A protein surface that mixes exposed hydrocarbon with charged and amide side chains poses a double problem: a binder must cover the nonpolar groups without stripping water from polar ones that it cannot pair. The site considered here is such a surface, on a CRISPR-associated Cas6 C-terminal domain-containing protein from Bacillota.

The target sequence is: MRLRIALSRHNLDNNQEMTIPLDYRRYFISIIKTITDGSPMFKRFGEEKPGYSPYAFAVHFARIKSIETSNKQMVIRPPVIMTISTGMFEVMTAICNGAIKMMGKETVLGMSINNIRLLPDKRIKSRTVTFKIASHSVLRGREDYLNGNTKSELEESINTHLLTKLGFLNTQYNREILPSEQYPLHLVSASGIKKGVCLHYGGNLTTLRGNITLAGETPALQFLYDYGMGVRTGQGFGLLEVISEA

The starting design, a 68-residue minibinder that meets it with two helices, is: MKKDEELRKLLKEMKKDLIKGMKELIKKSKNMTGEMKKTADKIIKLDIKMLKMLIEDEKKLEERRKKK

Predicted starting complex, target first:
Amino acid sequence: MRLRIALSRHNLDNNQEMTIPLDYRRYFISIIKTITDGSPMFKRFGEEKPGYSPYAFAVHFARIKSIETSNKQMVIRPPVIMTISTGMFEVMTAICNGAIKMMGKETVLGMSINNIRLLPDKRIKSRTVTFKIASHSVLRGREDYLNGNTKSELEESINTHLLTKLGFLNTQYNREILPSEQYPLHLVSASGIKKGVCLHYGGNLTTLRGNITLAGETPALQFLYDYGMGVRTGQGFGLLEVISEA
Amino acid sequence: MKKDEELRKLLKEMKKDLIKGMKELIKKSKNMTGEMKKTADKIIKLDIKMLKMLIEDEKKLEERRKKK
């Protein structure tokens, strides 16, 4: 399930330019915390606890006018689009209701929510999927974050994070979301993966960008689509878009 | 035992919060038009589905308590 949120300058024309920090994810994390504040659906979630969350999101800036690296800022023209994805009805209902309640009210960065849309349901039907990483993904290895590692190391990291997130979600809700026998995914191709770096909370975070092709059982592929890939999905990393199914 | 009581309390809180949110959304949707009205209607349908799931979870928890 996916919700699209359009944000614009509070009480101003959408055609006017605005300045956004390059370290922008922290502000959208704050928006999600505000829309879910006091929700009993979220009492059991801790995003900072092992870096897993019951959702993923991405922010899209369709009209970037300039990037000022020295000032760590960019100039954009609204709207700014935030897409939030989850496989849990509890999470989606809380986010939807909170976002509606927040509409028209000033949030962070001088913006407000001016439109929301519940996207059509996407069901993965094939056992091989090529995903686009919507922005950046974060994969932890044994010692460090991965970006130029071997196909085998990337595959191991993807499956480790899948297993850990599944265990976290099942424990928190006392439910089996995905049977354990279905989640070993095979990394078919890493050739579309690019090295990335994000400024995040004042530091540089090693990331992955681009396209990834995975094969396995459809429920496991659906899990990655619904909940995101890797760690820090609740911080705006690892949202996947389906390019093709085979 | 204590985990079941905590879960029962959480389910009750989730249900109460969901019903409050649904009432507020229904009230706000009266002033909505076009695409926003369609979105509000879809969210209400989602909220109804979630409410049914919470009721089913409460029944399963109550059945487990009666068997003990």

All structures are predicted, and every change in binding is computed from them rather than measured. Substituted residues always belong to the binder, and the partners they contact to the target.

The first design is Met14Gln/Asp47Ala. Met14, in helix 1, rests on target Pro40 and Met41, while Asp47, in helix 2, hydrogen-bonds to Asn97. Swap in this pair and the binder ends up weaker in prediction. It has no reliable placement on the target, and the loss could stem from either substitution.

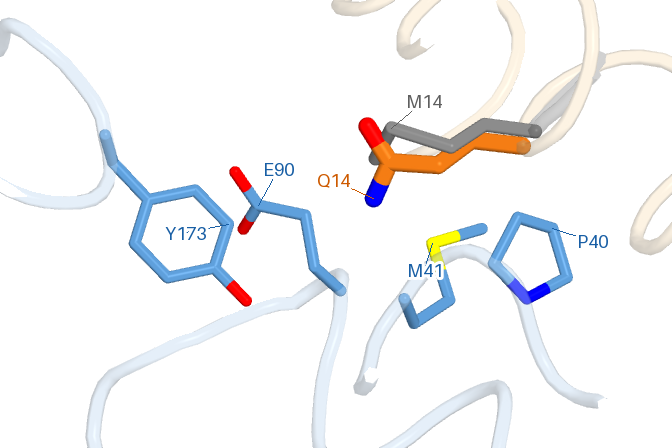
Met14Gln, overlaid on the earlier pose near target Pro40, Met41, Glu90 and Tyr173, with the old side chain gray, the new one orange and target residues blue. Each close-up shows one of several predicted models, with close polar atoms joined by dashes; a bond that most other predictions lack is treated as absent in the text.

In Leu7Ile/Glu24Asp/Lys28Ser, the original leucine grazes target Arg44 and Asn174, the glutamate grazes Lys101, and the lysine hydrogen-bonds to the Ile100 backbone. With these substitutions in place, the binder is predicted to underperform the current lead, still the starting design. The pose shifts, bringing Asp24 against target Pro120 and Ser28 near Pro120 and Asp121, while Ile7 has no steady partner. The shorter polar side chains may fail to reach their former partners.

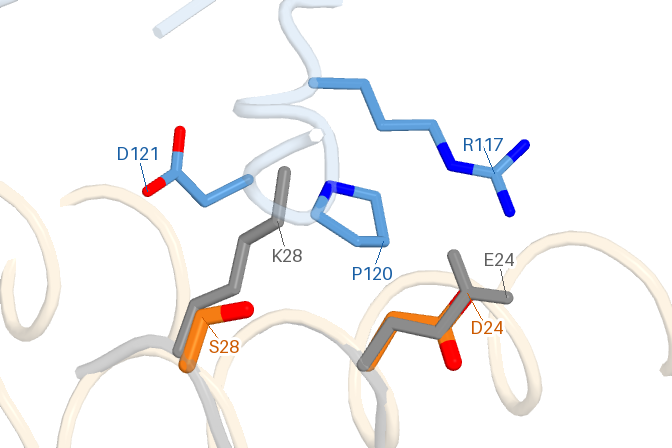
Lys28Ser and Glu24Asp near target Arg117, Pro120 and Asp121, with the old binder overlaid on the new pose.

Asp17Ala/Met50His replaces an aspartate lying on target Pro40 and a methionine lying across Phe89, Glu90 and Thr93. Under this pair, predicted affinity moves upward, and the design becomes the current lead. Both positions keep their packing, His50 adds a hydrogen bond to Thr93, and binder Glu24 gains a salt bridge to Lys101 as Glu13 loses one to Lys43. Either the new polar pairing or the removal of charge beside proline could be responsible.

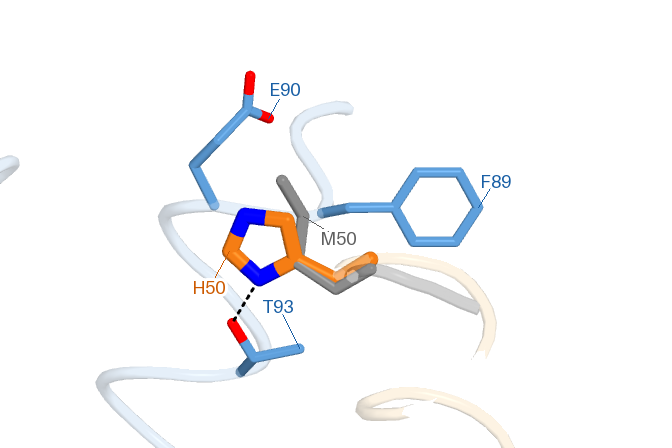
Met50His beside target Phe89, Glu90 and Thr93.

Leu7Trp enlarges a residue that now only brushes target Tyr173 and Asn174. The variant shows better predicted binding and is carried forward. Trp7 lies against both residues, suggesting that the broad indole spans a gap that leucine leaves open, enough to outweigh some packing lost by binder Met36 and Thr39.

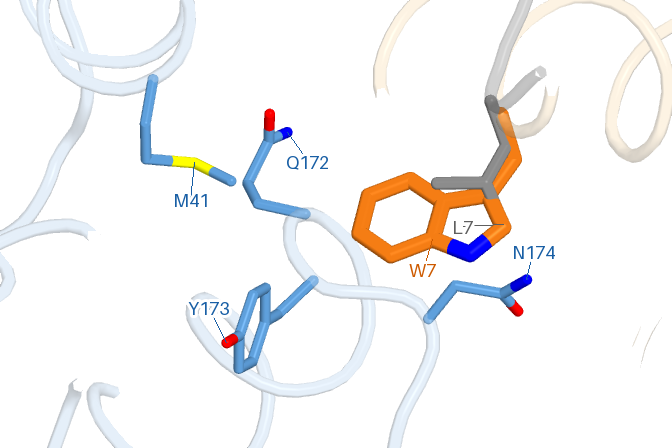
Leu7Trp beside target Met41, Gln172, Tyr173 and Asn174.

Met14Tyr is built from this lead, in which the methionine contacts target Pro40, Met41 and Glu90. Toward the target, it is predicted to be the weaker binder. Tyrosine keeps the same partners, but binder Leu10 leaves Pro40 while Met32 gains Ile100. A flexible, nonpolar chain may fit here more easily than a rigid ring.

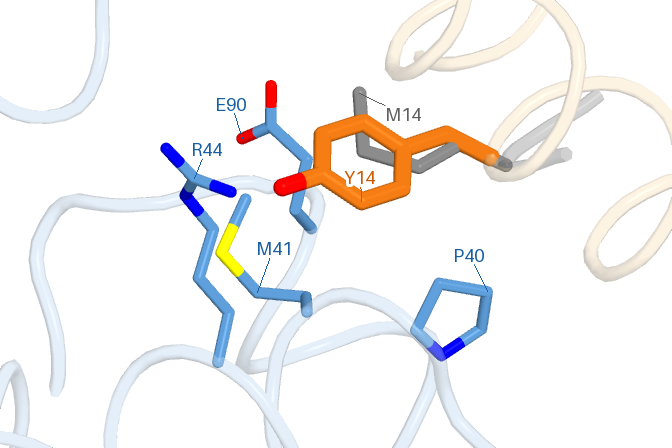
Met14Tyr beside target Pro40, Met41, Arg44 and Glu90.

Thr33Ser alters a loop residue with no persistent target contact. Swap in serine and the design is expected to bind just like the current lead, which is retained. Ser33 also stays clear of the target, so the missing methyl group probably matters little.

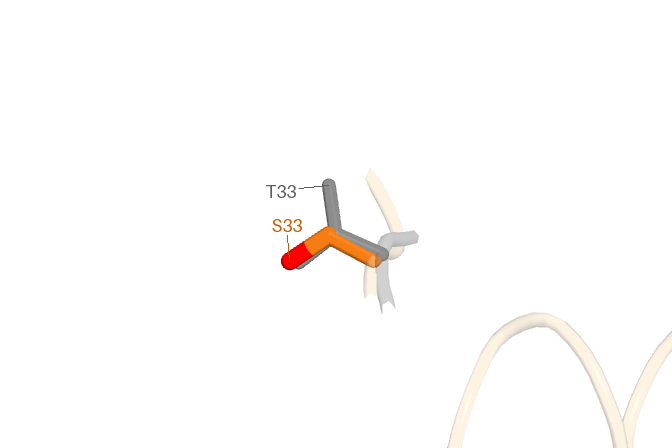
Thr33Ser, with no target residue close enough to draw.

In Met22Leu/Met36Phe/Leu46Glu, Met22 originally skims target Asn97, Met36 rests on Met103, and Leu46 sits against Phe89, Met92 and Thr93. With all three in place, the binder falls far below the current lead in predicted binding. No dependable pose emerges. Placing a carboxylate on the largely nonpolar patch around Phe89 is a plausible cause, although it is not isolated here.

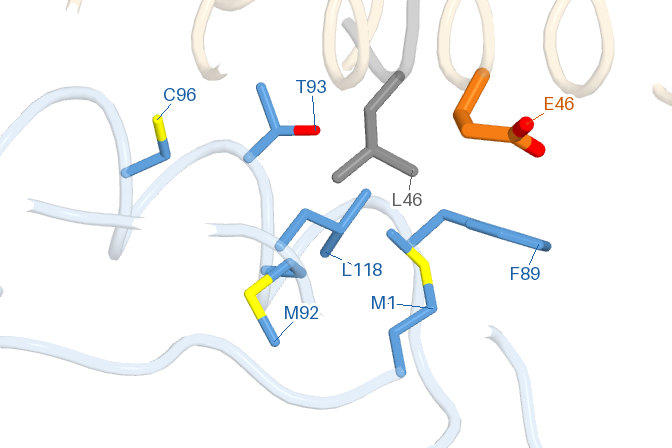
Leu46Glu among target Met1, Phe89, Met92, Thr93, Cys96 and Leu118.

Asp47Leu/Arg64His replaces the aspartate bonded to target Asn97 and an arginine that scarcely reaches Asn174. Under these substitutions, computed affinity moves sharply downward. Leu47 contacts Thr93 but cannot supply the hydrogen bond, and His64 has no steady partner. Since packing increases elsewhere, the lost bond to Asn97 is the likelier explanation.

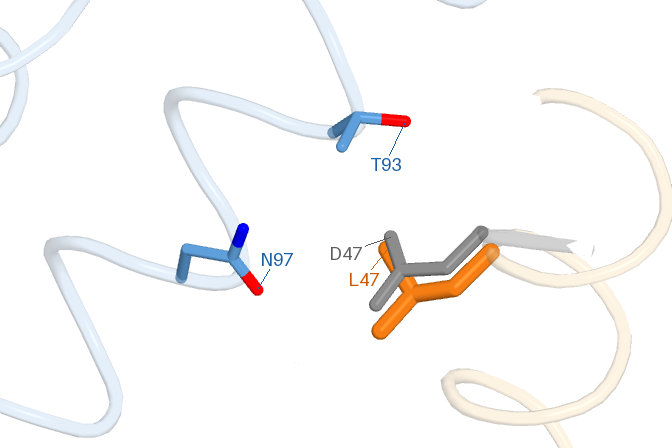
Asp47Leu beside target Thr93 and Asn97.

Lys3Gln/Glu13Phe changes a lysine at the fringe of target Thr171 and Asn174 and a glutamate resting on Pro40. The variant shows much poorer predicted binding. Phe13 still meets Pro40, Gln3 makes no lasting contact, and binder Lys28 loses its bond to the Ile100 backbone. These modest changes do not explain so large a loss.

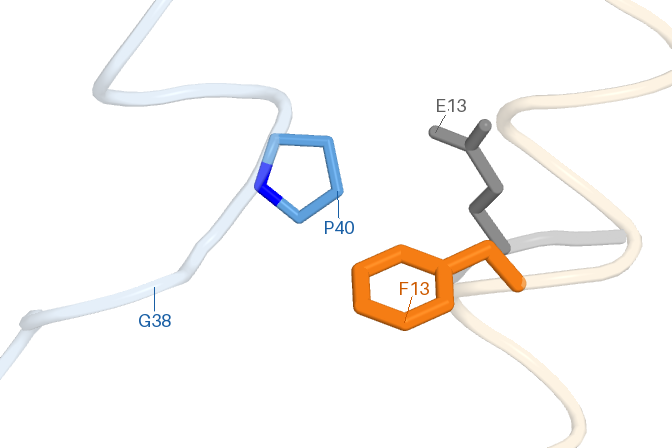
Glu13Phe beside target Gly38 and Pro40.

Leu18His/Leu46Phe is built from the same lead, where Leu18 lightly touches target Thr93 and Asn97 and Leu46 covers Phe89, Met92 and Thr93. It is by far the weaker binder in the model. His18 only grazes Thr93, while Phe46 meets Met1 and Phe89 but leaves Met92 and Thr93. The hydrogen bonds to target Asn97 and Ile100 disappear, as does Leu10's contact with Pro40, perhaps because one or both rings displace the helices.

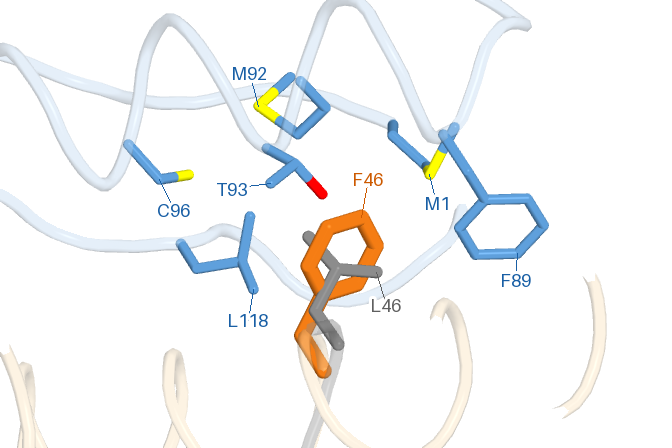
Leu46Phe among target Met1, Phe89, Met92, Thr93, Cys96 and Leu118.

Leu10Lys/Leu46Met again alters the leucine on the Phe89 patch, along with one lying on target Pro40 and Arg44. With this pair in place, the binder is predicted to underperform the current lead. Lys10 hydrogen-bonds to the backbone of Pro40 and Lys43 and contacts Phe45, while Met46 adds Met1 and Cys96 to leucine's partners. These gains may come at the expense of fit elsewhere, since binder Asp47 switches from Asn97 to Thr93 and Lys28 releases Ile100.

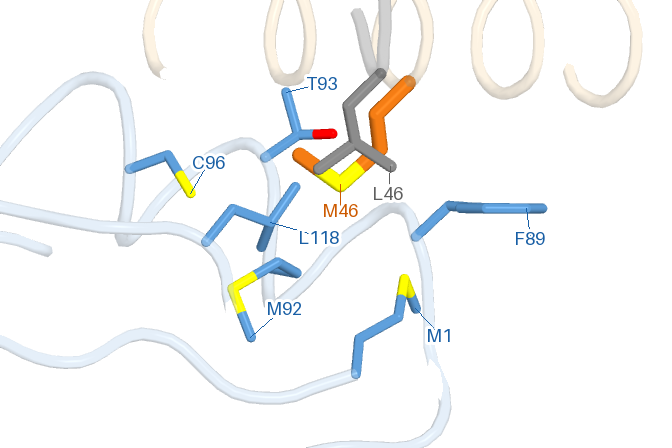
Leu46Met among target Met1, Phe89, Met92, Thr93, Cys96 and Leu118.

Leu18Phe/Glu24Lys/Lys28Val replaces the leucine near target Thr93 and Asn97, the glutamate paired with Lys101 and the lysine bonded to Ile100. Under this combination, predicted affinity drops steeply. The binder cannot be placed with confidence. Repulsion from Lys101 and crowding by the new ring are both possible causes.

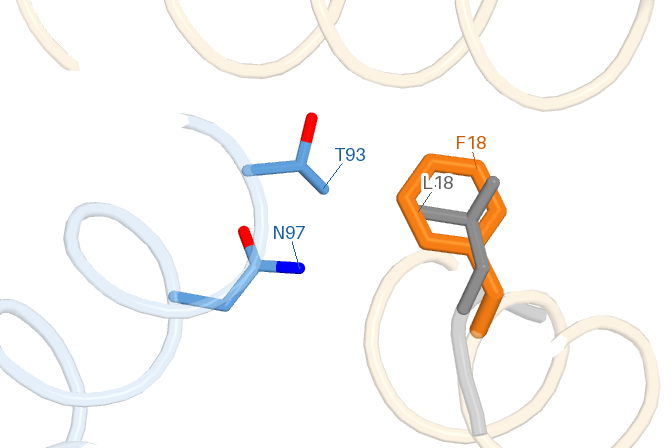
Leu18Phe beside target Thr93 and Asn97.

Met22Ala shortens a side chain in marginal contact with target Asn97. The variant shows essentially unchanged predicted binding and is not adopted. Ala22 has no steady partner, which suggests that the methionine contributes little to the interface.

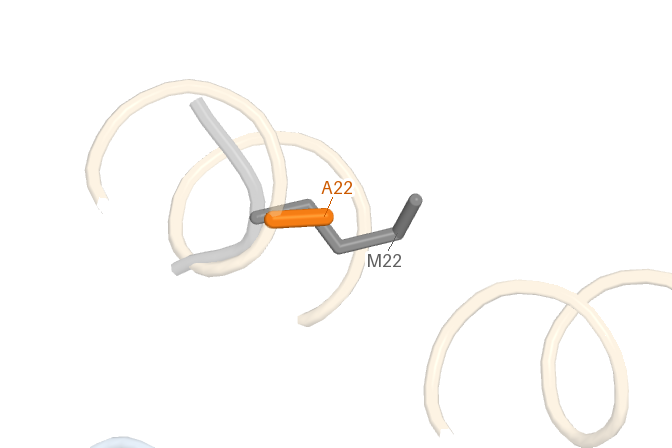
Met22Ala, with no target residue near enough to show.

His50Asn is built from the current lead, whose histidine lies on target Phe89, Glu90 and Thr93 and hydrogen-bonds to the threonine. Toward the target, it is computed to be the weaker binder. Asparagine preserves all these interactions, so the contacts alone give no explanation. The larger imidazole may cover the surface more fully.

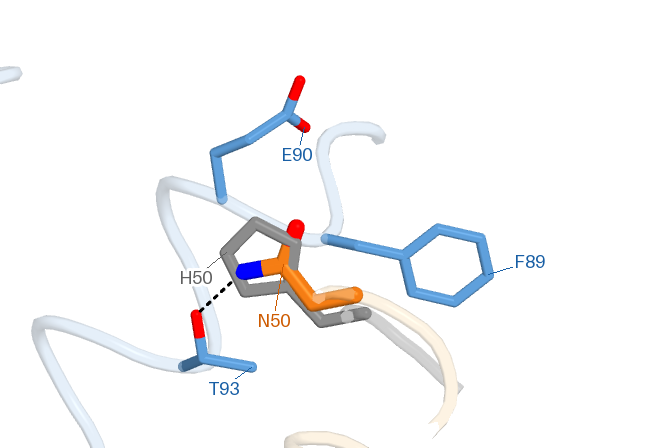
His50Asn beside target Phe89, Glu90 and Thr93.

Leu46Ala trims the side chain seated on target Phe89, Met92 and Thr93. Swap in alanine and the design ends up a far weaker binder in prediction, with no reliable pose. This single substitution isolates position 46, and implies that leucine's nonpolar bulk anchors helix 2.

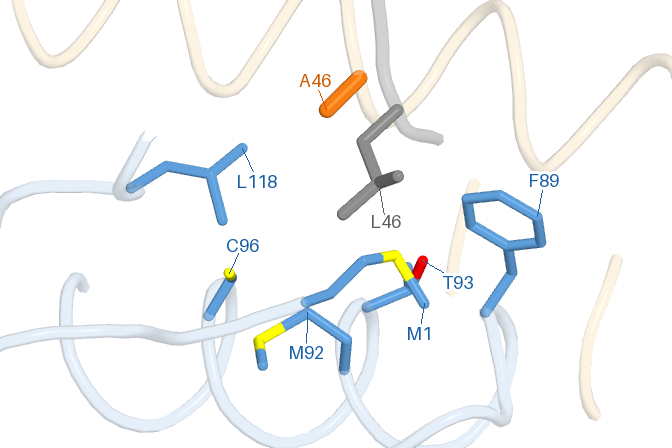
Leu46Ala among target Met1, Phe89, Met92, Thr93, Cys96 and Leu118.

Gly21Ala adds a methyl group where helix 1 only just reaches target Asn97. With it in place, the binder is predicted to outperform the current lead, and replaces it. Ala21 now sits against Asn97, although binder Met14 loses contact with Glu90. The methyl probably fills a small gap, and alanine's greater helix propensity may also help.

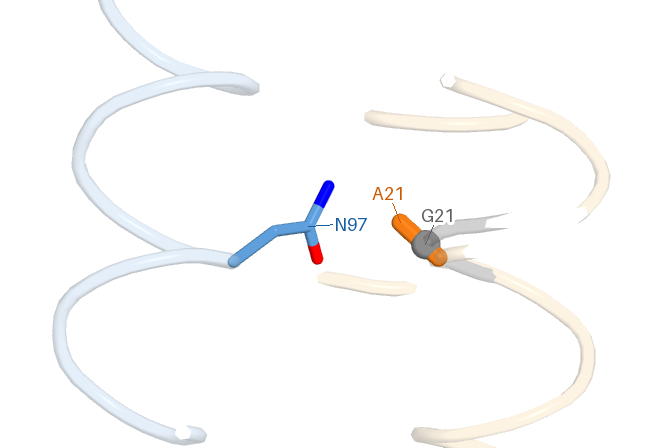
Gly21Ala beside target Asn97.

In Glu35Asp/Lys42Asp/Met53Gln, the original glutamate has no steady partner, the lysine brushes target Leu118, and the methionine lies on Phe89 and Arg175. Under these substitutions, modelled affinity moves upward, and all three are kept. Gln53 retains methionine's packing and hydrogen-bonds to Glu90, Asp42 settles against Leu118, and Asp35 remains unengaged. Binder Trp7 and Leu10 also reach Phe45 and Leu46 reaches Leu118, while Met14 leaves Pro40 and Lys28 loses its bond to Ile100. The new hydrogen bond and broader packing may both contribute, but no one substitution can be credited.

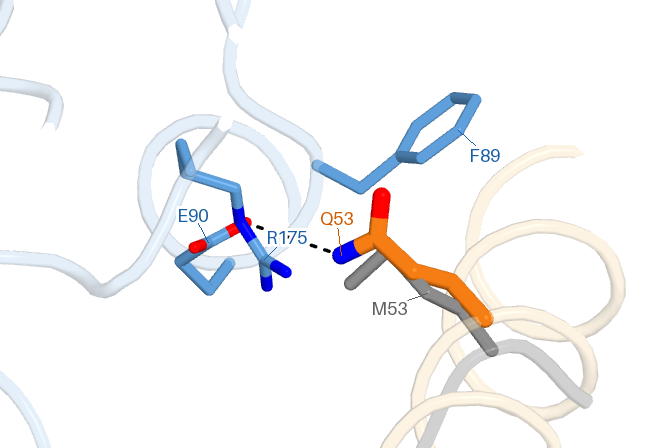
Met53Gln beside target Phe89, Glu90 and Arg175.

Lys16Ala/Lys49Arg/Lys68Gln replaces three lysines, of which only Lys49 steadily touches the target, at Phe89. The variant shows about the same predicted binding, and the current lead stands. Arg49 keeps Phe89 and forms a salt bridge with Asp121, binder Gln53 shifts its hydrogen bond from Glu90 to Arg175, and Ala16 and Gln68 remain free. The salt bridge may do little more than repay the cost of shedding water.

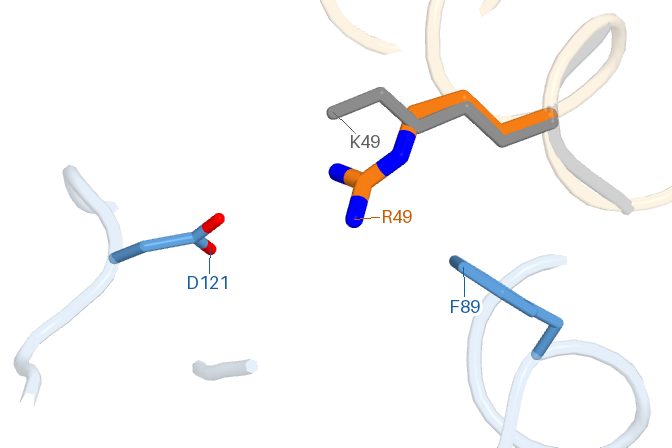
Lys49Arg beside target Phe89 and Asp121.

The best design overall carries Leu7Trp/Asp17Ala/Gly21Ala/Glu35Asp/Lys42Asp/Met50His/Met53Gln. Its interface is modelled with confidence, and it is predicted to bind far better than the starting design.

Its sequence is: MKKDEEWRKLLKEMKKALIKAMKELIKKSKNMTGDMKKTADDIIKLDIKHLKQLIEDEKKLEERRKKK

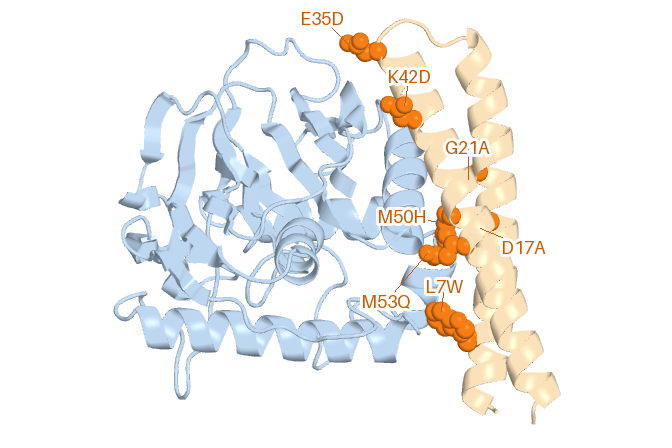
The final complex, with the target pale blue, the binder pale orange and side chains that differ from the start as orange spheres.

The predictions favor a binder with a well-fitted aliphatic anchor and polar partners around it. On helix 2, this means leucine at 46 against target Phe89, Met92, Thr93 and Leu118, aspartate at 47 bonded to Asn97, and histidine rather than asparagine at 50 on Thr93. Glutamine at 53 suits Glu90, although the evidence for it, as for Asp47, comes from combined substitutions. On helix 1, they favor tryptophan at 7 against target Phe45, Tyr173 and Asn174, flexible methionine at 14 on Met41, and alanine at 21 on Asn97. The best design also keeps Leu10 and Ala17 on target Pro40, Leu18 on Thr93, and Glu24 paired with Lys101.

The predictions disfavor alanine at binder position 46 and tyrosine at 14. Less directly, they argue against glutamate, phenylalanine or methionine at 46, rings at 13 or 18, and giving up the polar contacts with target Asn97 and Lys101. Binder positions 16, 22, 33 and 68 appear more tolerant, and an added contact does not by itself assure better predicted binding.